A minibinder against a clostridial 8-oxo-dGTP diphosphatase

The surface covered by this binder was a stretch of beta sheet, with adjoining loops and helices, on an 8-oxo-dGTP diphosphatase from Clostridia. It presented a mixture of hydrophobic and charged side chains. Every structure and outcome described here was computed, and none was measured.

Target sequence: MKKEVFVSAGLIFENGKVFATRRGACKYPYVAHKYEFPGGKIERGESAQDCVKRELKEELDMDVKVGSLFAVERFEYPDFIINLSVYECERLSDFTLKEHEECAFFSPSELNESEFAPADKEILATIKRVFGE

Starting binder, 66 residues: RKTIKEYLKEALDFARKNAKTEEQLKYMEKVIKKGSAFFKVNPEYVSDEDIFEYMINSMKRYLASQ

Here is the predicted structure of the unmutated complex.
């Protein structure tokens, strides 16, 4: 059976735009240099919400208030299955890019699924529907 | 505390009550299917209540966009 990973991420929507971070080089070419919502693997004994809060602090030095579960995706990559939970977050602080190669705020119309990790495709469609013009 | 079966029934009842077209019902059933898959896989990380609220809120947002 293909191994499974459990990931939680934050959706930050401000001034009509959604925040995303771009991965650098990594082991899996299908996600290398792709945008994604910031987050990471949920640790043993940790809730998905606590994971989002911890990862955004570690990766971006960003403080957030974690809100509602916005999206869930179970997506099969060649090497693993990702179980992704995306929580709405309110940003409470400035931030500094610490681990990702880029970050940006995108309007819904600027979201290009070919620039994002494959697992995010339907999440992008949902964002365009909920927040788009 | 509600069971997973009770949550899924409530979500499906919501979809059938509020969908006005077959296309709308199909979208909402897709949302419920995603939530159903998550109940089975993430019991310790994401609460059953959060998954239920995700399903209901997603269907409500979809209807508002119609």
């Amino acid at each position: 059976m293909k191994k499974e990973v459990f990931v939680s991420a934050g959706l930050i929507f401000e001034n009509g735009k959604v925040f995303a971070t771009r991965r650098g080089a990594c082991k899996y070419p299908y996600v290398a240099h792709k945008y994604e919502f910031p987050g990471g693997k949920i640790e043993r004994g940790e809730s998905a919400q606590d994971c989002v809060k911890r990862e955004l602090k570690e990766e971006l030095d960003m403080d957030v208030k974690v809100g509602s579960l916005f999206a869930v995706e179970r997506f099969e990559y060649p090497d693993f299955i990702i179980n992704l939970s995306v929580y709405e977050c309110e940003r409470l602080s400035d931030f500094t890019l610490k681990e990702h190669e880029e970050c940006a705020f995108f309007s819904p119309s600027e979201l290009n699924e070919s620039e994002f990790a494959p697992a995010d495709k339907e999440i992008l469609a949902t964002i365009k529907r909920v927040f788009g013009e | 505390r509600k069971t997973i079966k009770e949550y899924l029934k409530e979500a499906l009842d919501f979809a059938r009550k509020n969908a006005k077209t077959e296309e709308q019902l199909k979208y909402m059933e897709k949302v419920i299917k995603k939530g159903s898959a998550f109940f089975k896989v993430n019991p310790e990380y994401v609460s059953d209540e959060d998954i239920f609220e995700y399903m209901i809120n997603s269907m409500k947002r979809y209807l508002a966009s119609q």

The binder had three helices and met the target through the second, the third and the loop between them. A script chose the mutations, all in the binder, and each design was built on and compared with the incumbent, the best design up to that point.

The design carrying K34I and V46I ranked far worse than the start. The binder's Lys34, on helix 2, had formed salt bridges with the target's Glu73 and Glu122, whereas isoleucine offered only a nonpolar contact with Val72. In the loop, Ile46 settled against the target's Ala48, but the binder's Asp50 lost its hydrogen bond to Tyr87. Removing a positive charge from between acidic residues was the likeliest cost, although the mutations were not separated.

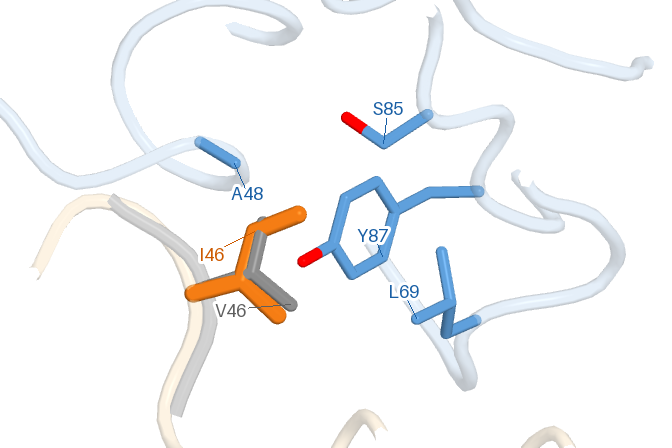
V46I near the target's Ala48, Leu69, Ser85 and Tyr87, with the old side chain gray, the new one orange and target residues blue. The close-ups each come from a single predicted structure, whose polar contacts are dashed; the text counts only contacts that most of the models share.

F38H with V41L ranked worse. The binder's Phe38 had lain across the target's Val72, Glu73, Arg74, Asn83 and Leu84, and the smaller, more polar histidine no longer reached Asn83 or Leu84. Leu41 rested on the target's Phe6 as valine had. The backbone hydrogen bond from the binder's Tyr45 to the target's Ala48 was among the other losses, suggesting that the loop had shifted.

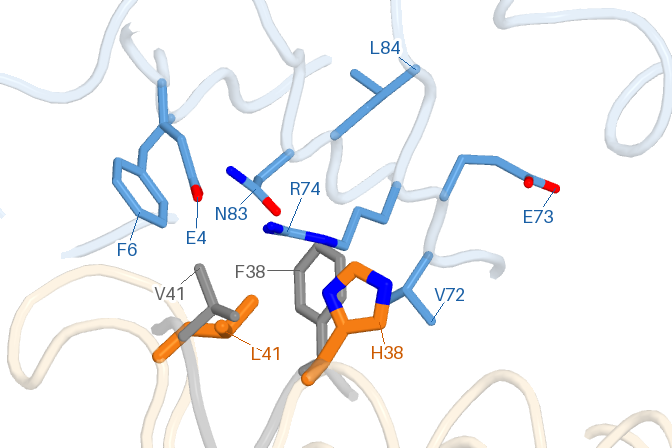
F38H and V41L with the target's Phe6, Val72, Glu73, Arg74, Asn83 and Leu84.

Combining F38I and V46T gave a design that ranked far worse. Of the patch that the binder's Phe38 had covered, isoleucine retained only Val72, while Thr46 remained as peripheral as valine. Polar links to the target's Tyr87 and Glu88 also went. A branched aliphatic side chain was probably a poor substitute for a flat ring lying along the sheet.

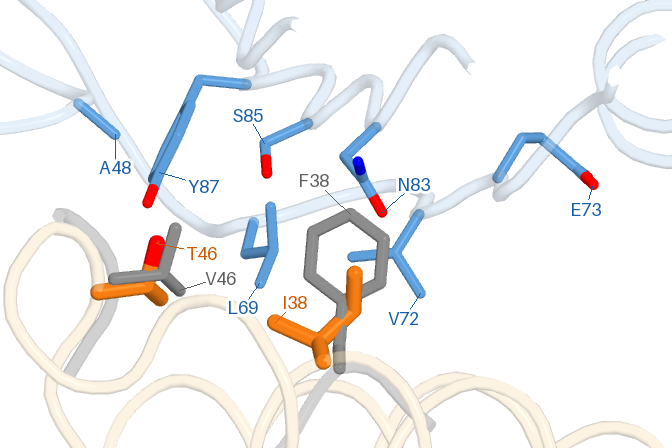
F38I and V46T with the target's Ala48, Val72, Glu73, Asn83 and Ser85.

On helix 3, Y54V and R61V together ranked far worse. The binder's Tyr54 had spanned the target's Leu69, Phe70, Ala71 and Val72, but valine reached only Leu69 and Ala71. Arg61 had leaned on the target's Phe70 and Val130 and paired with Glu88; its replacement touched Arg129 and Val130. Helix 2 also lost its salt bridges to the target's Glu122. Shortening both side chains plausibly left the helix poorly seated.

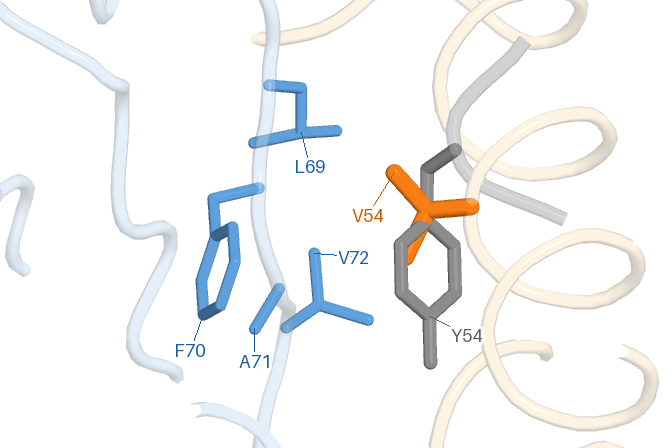
Y54V over the target's Leu69, Phe70, Ala71 and Val72.

The pair Y27H and R61Y ranked far worse. The binder's Tyr27, on helix 2, had rested against the target's Arg129 and hydrogen bonded to it, while histidine hardly reached it. Tyr61 kept the target's Val130 but gave up Phe70 and the Glu88 salt bridge. Both mutations thinned the same end of the interface, and their shares of the damage could not be told apart.

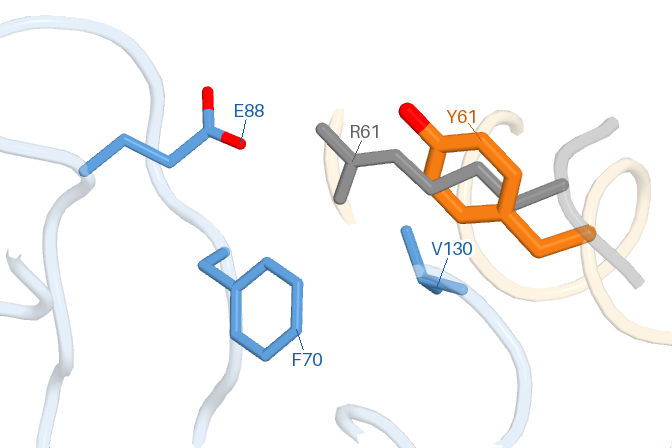
R61Y beside the target's Phe70, Glu88 and Val130.

I4M with V41E ranked better and became the incumbent. Position 4, on helix 1, made no lasting contact with the target as either residue. At the end of helix 2, Glu41 traded valine's contact with the target's Phe6 for packing and a salt bridge with Arg74, despite coming close to the like charge of Glu4. The binder's Phe38 extended to the target's Ser85 and its Asp50 to Leu69, while its Lys30 let go of Glu122. The new ion pair was the natural explanation, though a contribution from Met4 could not be excluded.

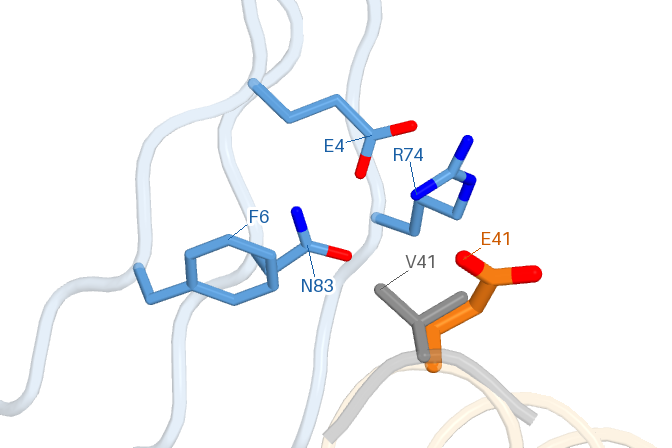
V41E among the target's Glu4, Phe6, Arg74 and Asn83.

I51T and E53Q left the ranking about level, and the incumbent stayed. On helix 3, Ile51 had only grazed the target's Leu69 and Val72, and Glu53 its Ser68. Threonine still brushed Leu69 and glutamine drifted clear, so there had apparently been little to lose.

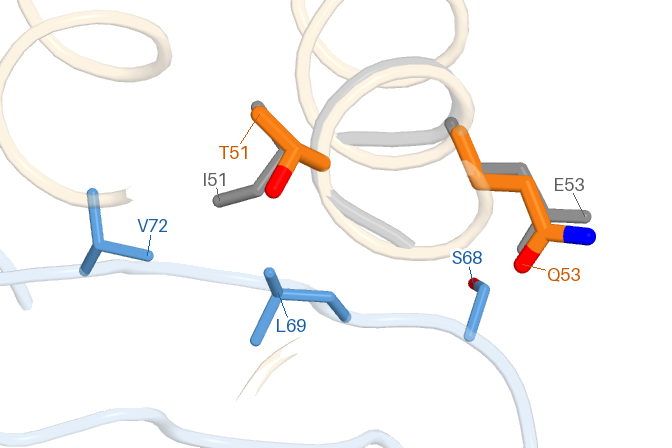
I51T and E53Q near the target's Ser68, Leu69 and Val72.

With K34E and F38L, the design ranked far worse. Glu34 lost lysine's hold on the target's Val72 and Glu73, as would be expected of an acid placed beside another acid. Leu38, like isoleucine before it, kept only Val72, and the binder's Glu41 no longer lay against the target's Arg74. Either mutation could have been costly, but hydrophobicity alone did not reproduce the reach of Phe38.

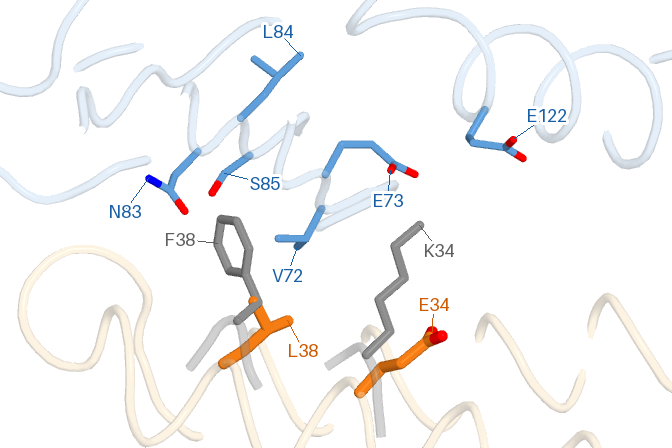
F38L and K34E with the target's Val72, Glu73, Asn83, Leu84, Ser85 and Glu122.

R61H with S65D ranked about the same as the incumbent and was not kept. His61 held the target's Val130 but lost Phe70 and Glu88, while Asp65, at the end of helix 3, came against Arg129, which serine had scarcely met. Either the acid compensated, or the Glu88 salt bridge mattered less than the earlier designs had suggested.

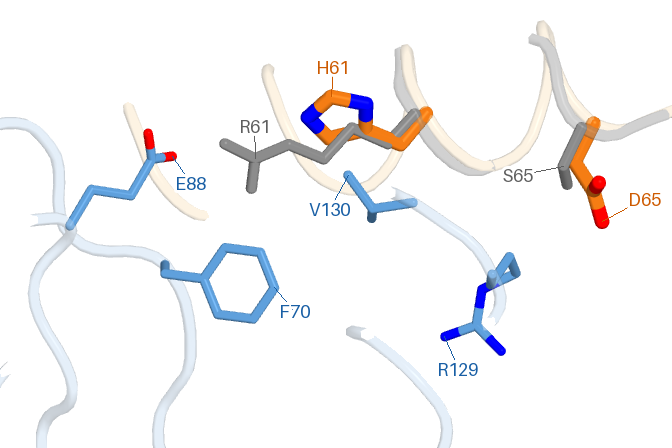
R61H and S65D near the target's Phe70, Glu88, Arg129 and Val130.

The design with N42D and S65N ranked worse. In the binder's loop, Asn42 had rested on the target's Phe6, and aspartate lost that contact. Asn65 only skimmed the target's Arg129 and Val130. The binder's Lys30 regained Glu122, but its Phe38 slipped off Ser85 and its Glu41 stopped packing against Arg74. A further negative charge next to Glu41, facing an aromatic ring, may have unsettled this edge.

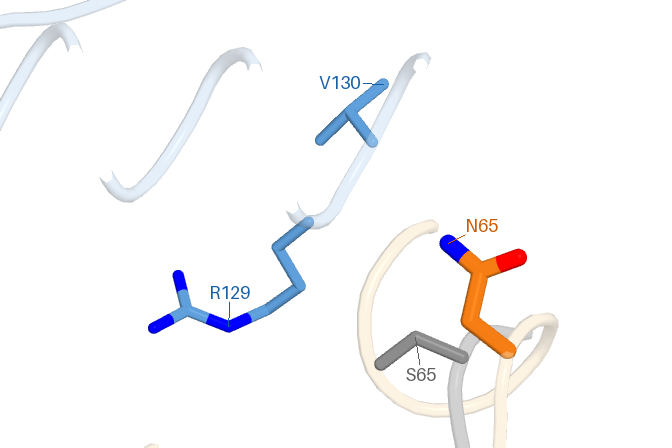
S65N near the target's Arg129 and Val130.

Y27F and N42S ranked better, and both were carried forward in the new incumbent. Without the hydroxyl, the binder's Phe27 lost the hydrogen bond to the target's Arg129 and made only a glancing contact. Ser42 stayed against the target's Phe6, as asparagine had. These contacts did not explain the gain, but they indicated that the Arg129 hydrogen bond was dispensable and that a small neutral residue fitted at position 42.

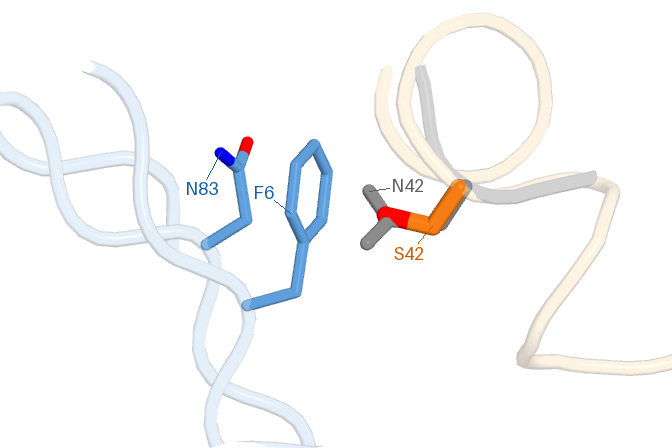
N42S beside the target's Phe6 and Asn83.

A37S with E53T made no real difference to the ranking. Neither alanine nor serine at position 37 of helix 2 engaged the target. The binder's Glu53, which lay against the target's Ser68 in this incumbent, gave way to a threonine that hardly reached it, so that contact seemed to count for little.

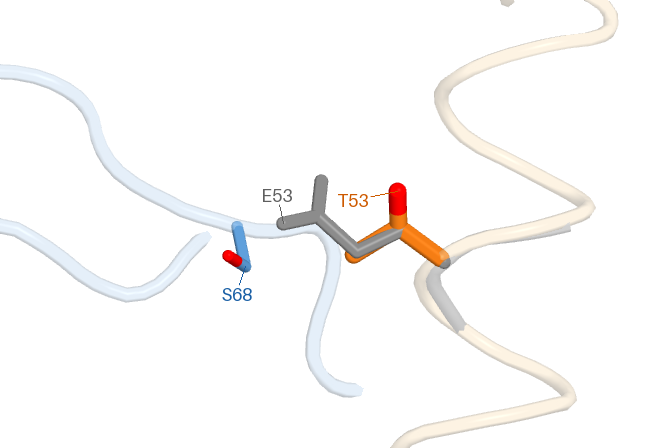
E53T next to the target's Ser68.

K17E and M28N ranked on a par with the incumbent. These positions, on helices 1 and 2, stayed off the target before and after, which was presumably why a charge reversal and the loss of a hydrophobic side chain were tolerated.

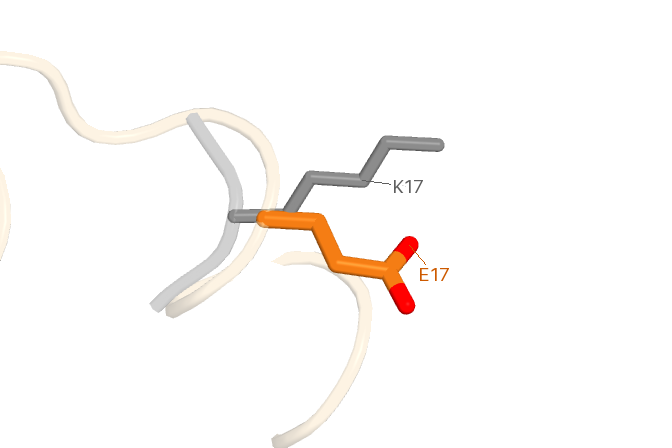
K17E, with no target residue close enough to draw.

For L8V and S47P, the ranking was essentially unchanged. Position 8 on helix 1 remained out of contact. Pro47, in the loop, edged up to the target's Tyr87, which serine had not, and the binder's Glu53 gained a hydrogen bond to the target's Ser68. These small additions did not displace the incumbent.

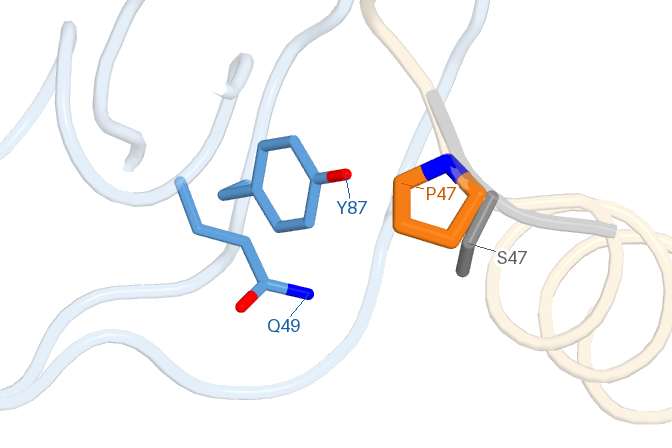
S47P near the target's Gln49 and Tyr87.

K17E paired with E29M also ranked about the same. Neither the old nor the new side chains held the target, so changing charges away from the interface again appeared to have little effect.

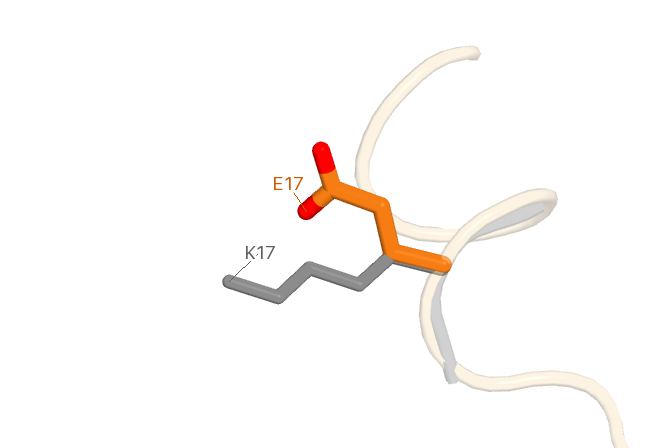
K17E, without any target residue near enough to show.

K34D together with D50E ranked far worse. Asp34 lost the target's Val72 and the salt bridges to Glu73 and Glu122. Early in helix 3, Glu50 preserved aspartate's hydrogen bonds to the target's Gln49 and Tyr87, though it left Leu69. The larger disruption was therefore at position 34, where isoleucine, glutamate and aspartate had each accompanied a large fall, always alongside another mutation.

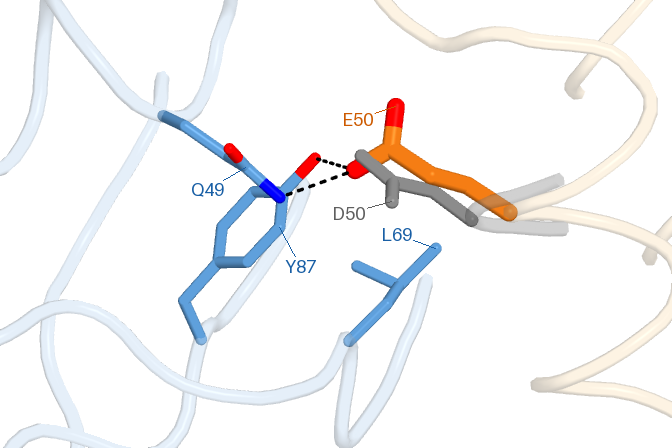
D50E with the target's Gln49, Leu69 and Tyr87.

D48P with E53T neither raised nor lowered the ranking appreciably. Position 48 made no sustained target contact and lay at the start of helix 3, where proline is often accommodated. Thr53 again loosened the contact with the target's Ser68 at no evident cost.

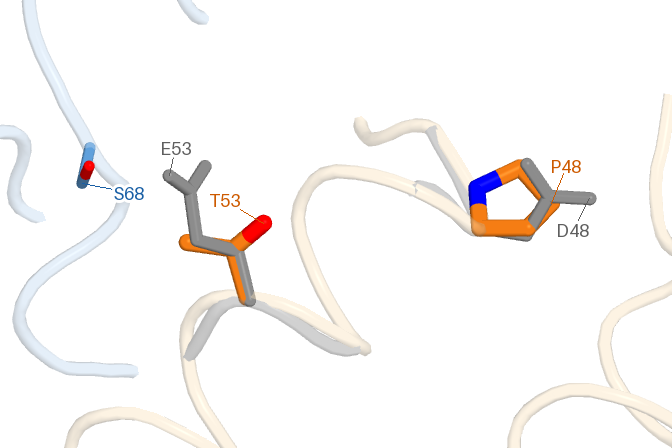
E53T and D48P with the target's Ser68.

F14W and F39Y ranked much as the incumbent did and were not retained. These aromatic positions on helices 1 and 2 stayed clear of the target, and the binder seemed to accommodate the larger side chains.

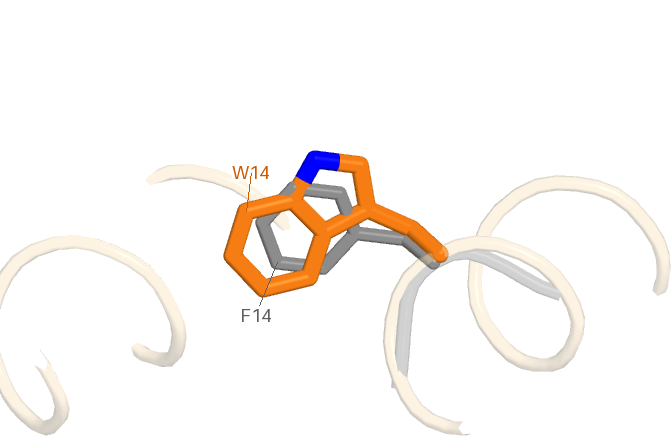
F14W, with no target residue within drawing range.

The best design overall carried I4M, Y27F, V41E and N42S. It ranked better than the start, and its interface was predicted with confidence.

Final binder: RKTMKEYLKEALDFARKNAKTEEQLKFMEKVIKKGSAFFKESPEYVSDEDIFEYMINSMKRYLASQ

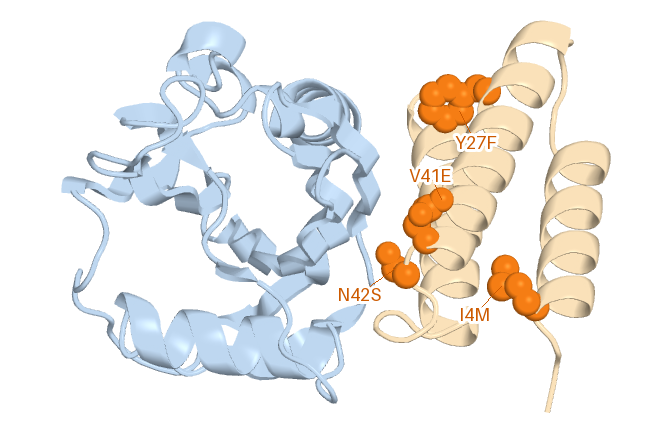
The whole final complex, with the target pale blue, the binder pale orange and side chains that differ from the start as orange spheres.

For this target, the predictions favored aromatic side chains laid across the sheet: the binder's Phe38 over Val72, Glu73 and Asn83 to Ser85, and its Tyr54 over Leu69 to Val72. Around these they favored complementary charges, with the binder's Lys34 facing the target's Glu73 and Glu122, and its Glu41 facing Arg74. The binder's Asp50 supplied hydrogen bonds to Gln49 and Tyr87, and its Arg61 linked Phe70, Val130 and Glu88, although histidine was tolerated there alongside Asp65. In the loop, a small neutral residue at position 42 suited the target's Phe6, and the binder's Tyr45, never mutated, lay on Phe6 and Ile42 with a backbone hydrogen bond to Ala48.

Since mutations always came in pairs, these preferences remained inferences. The predictions argued against smaller or aliphatic residues at binder positions 38 and 54, an acidic or aliphatic residue at 34, aspartate at 42, and valine or tyrosine at 61. Position 53 and most of the positions tried away from the target offered freedom but little predicted gain.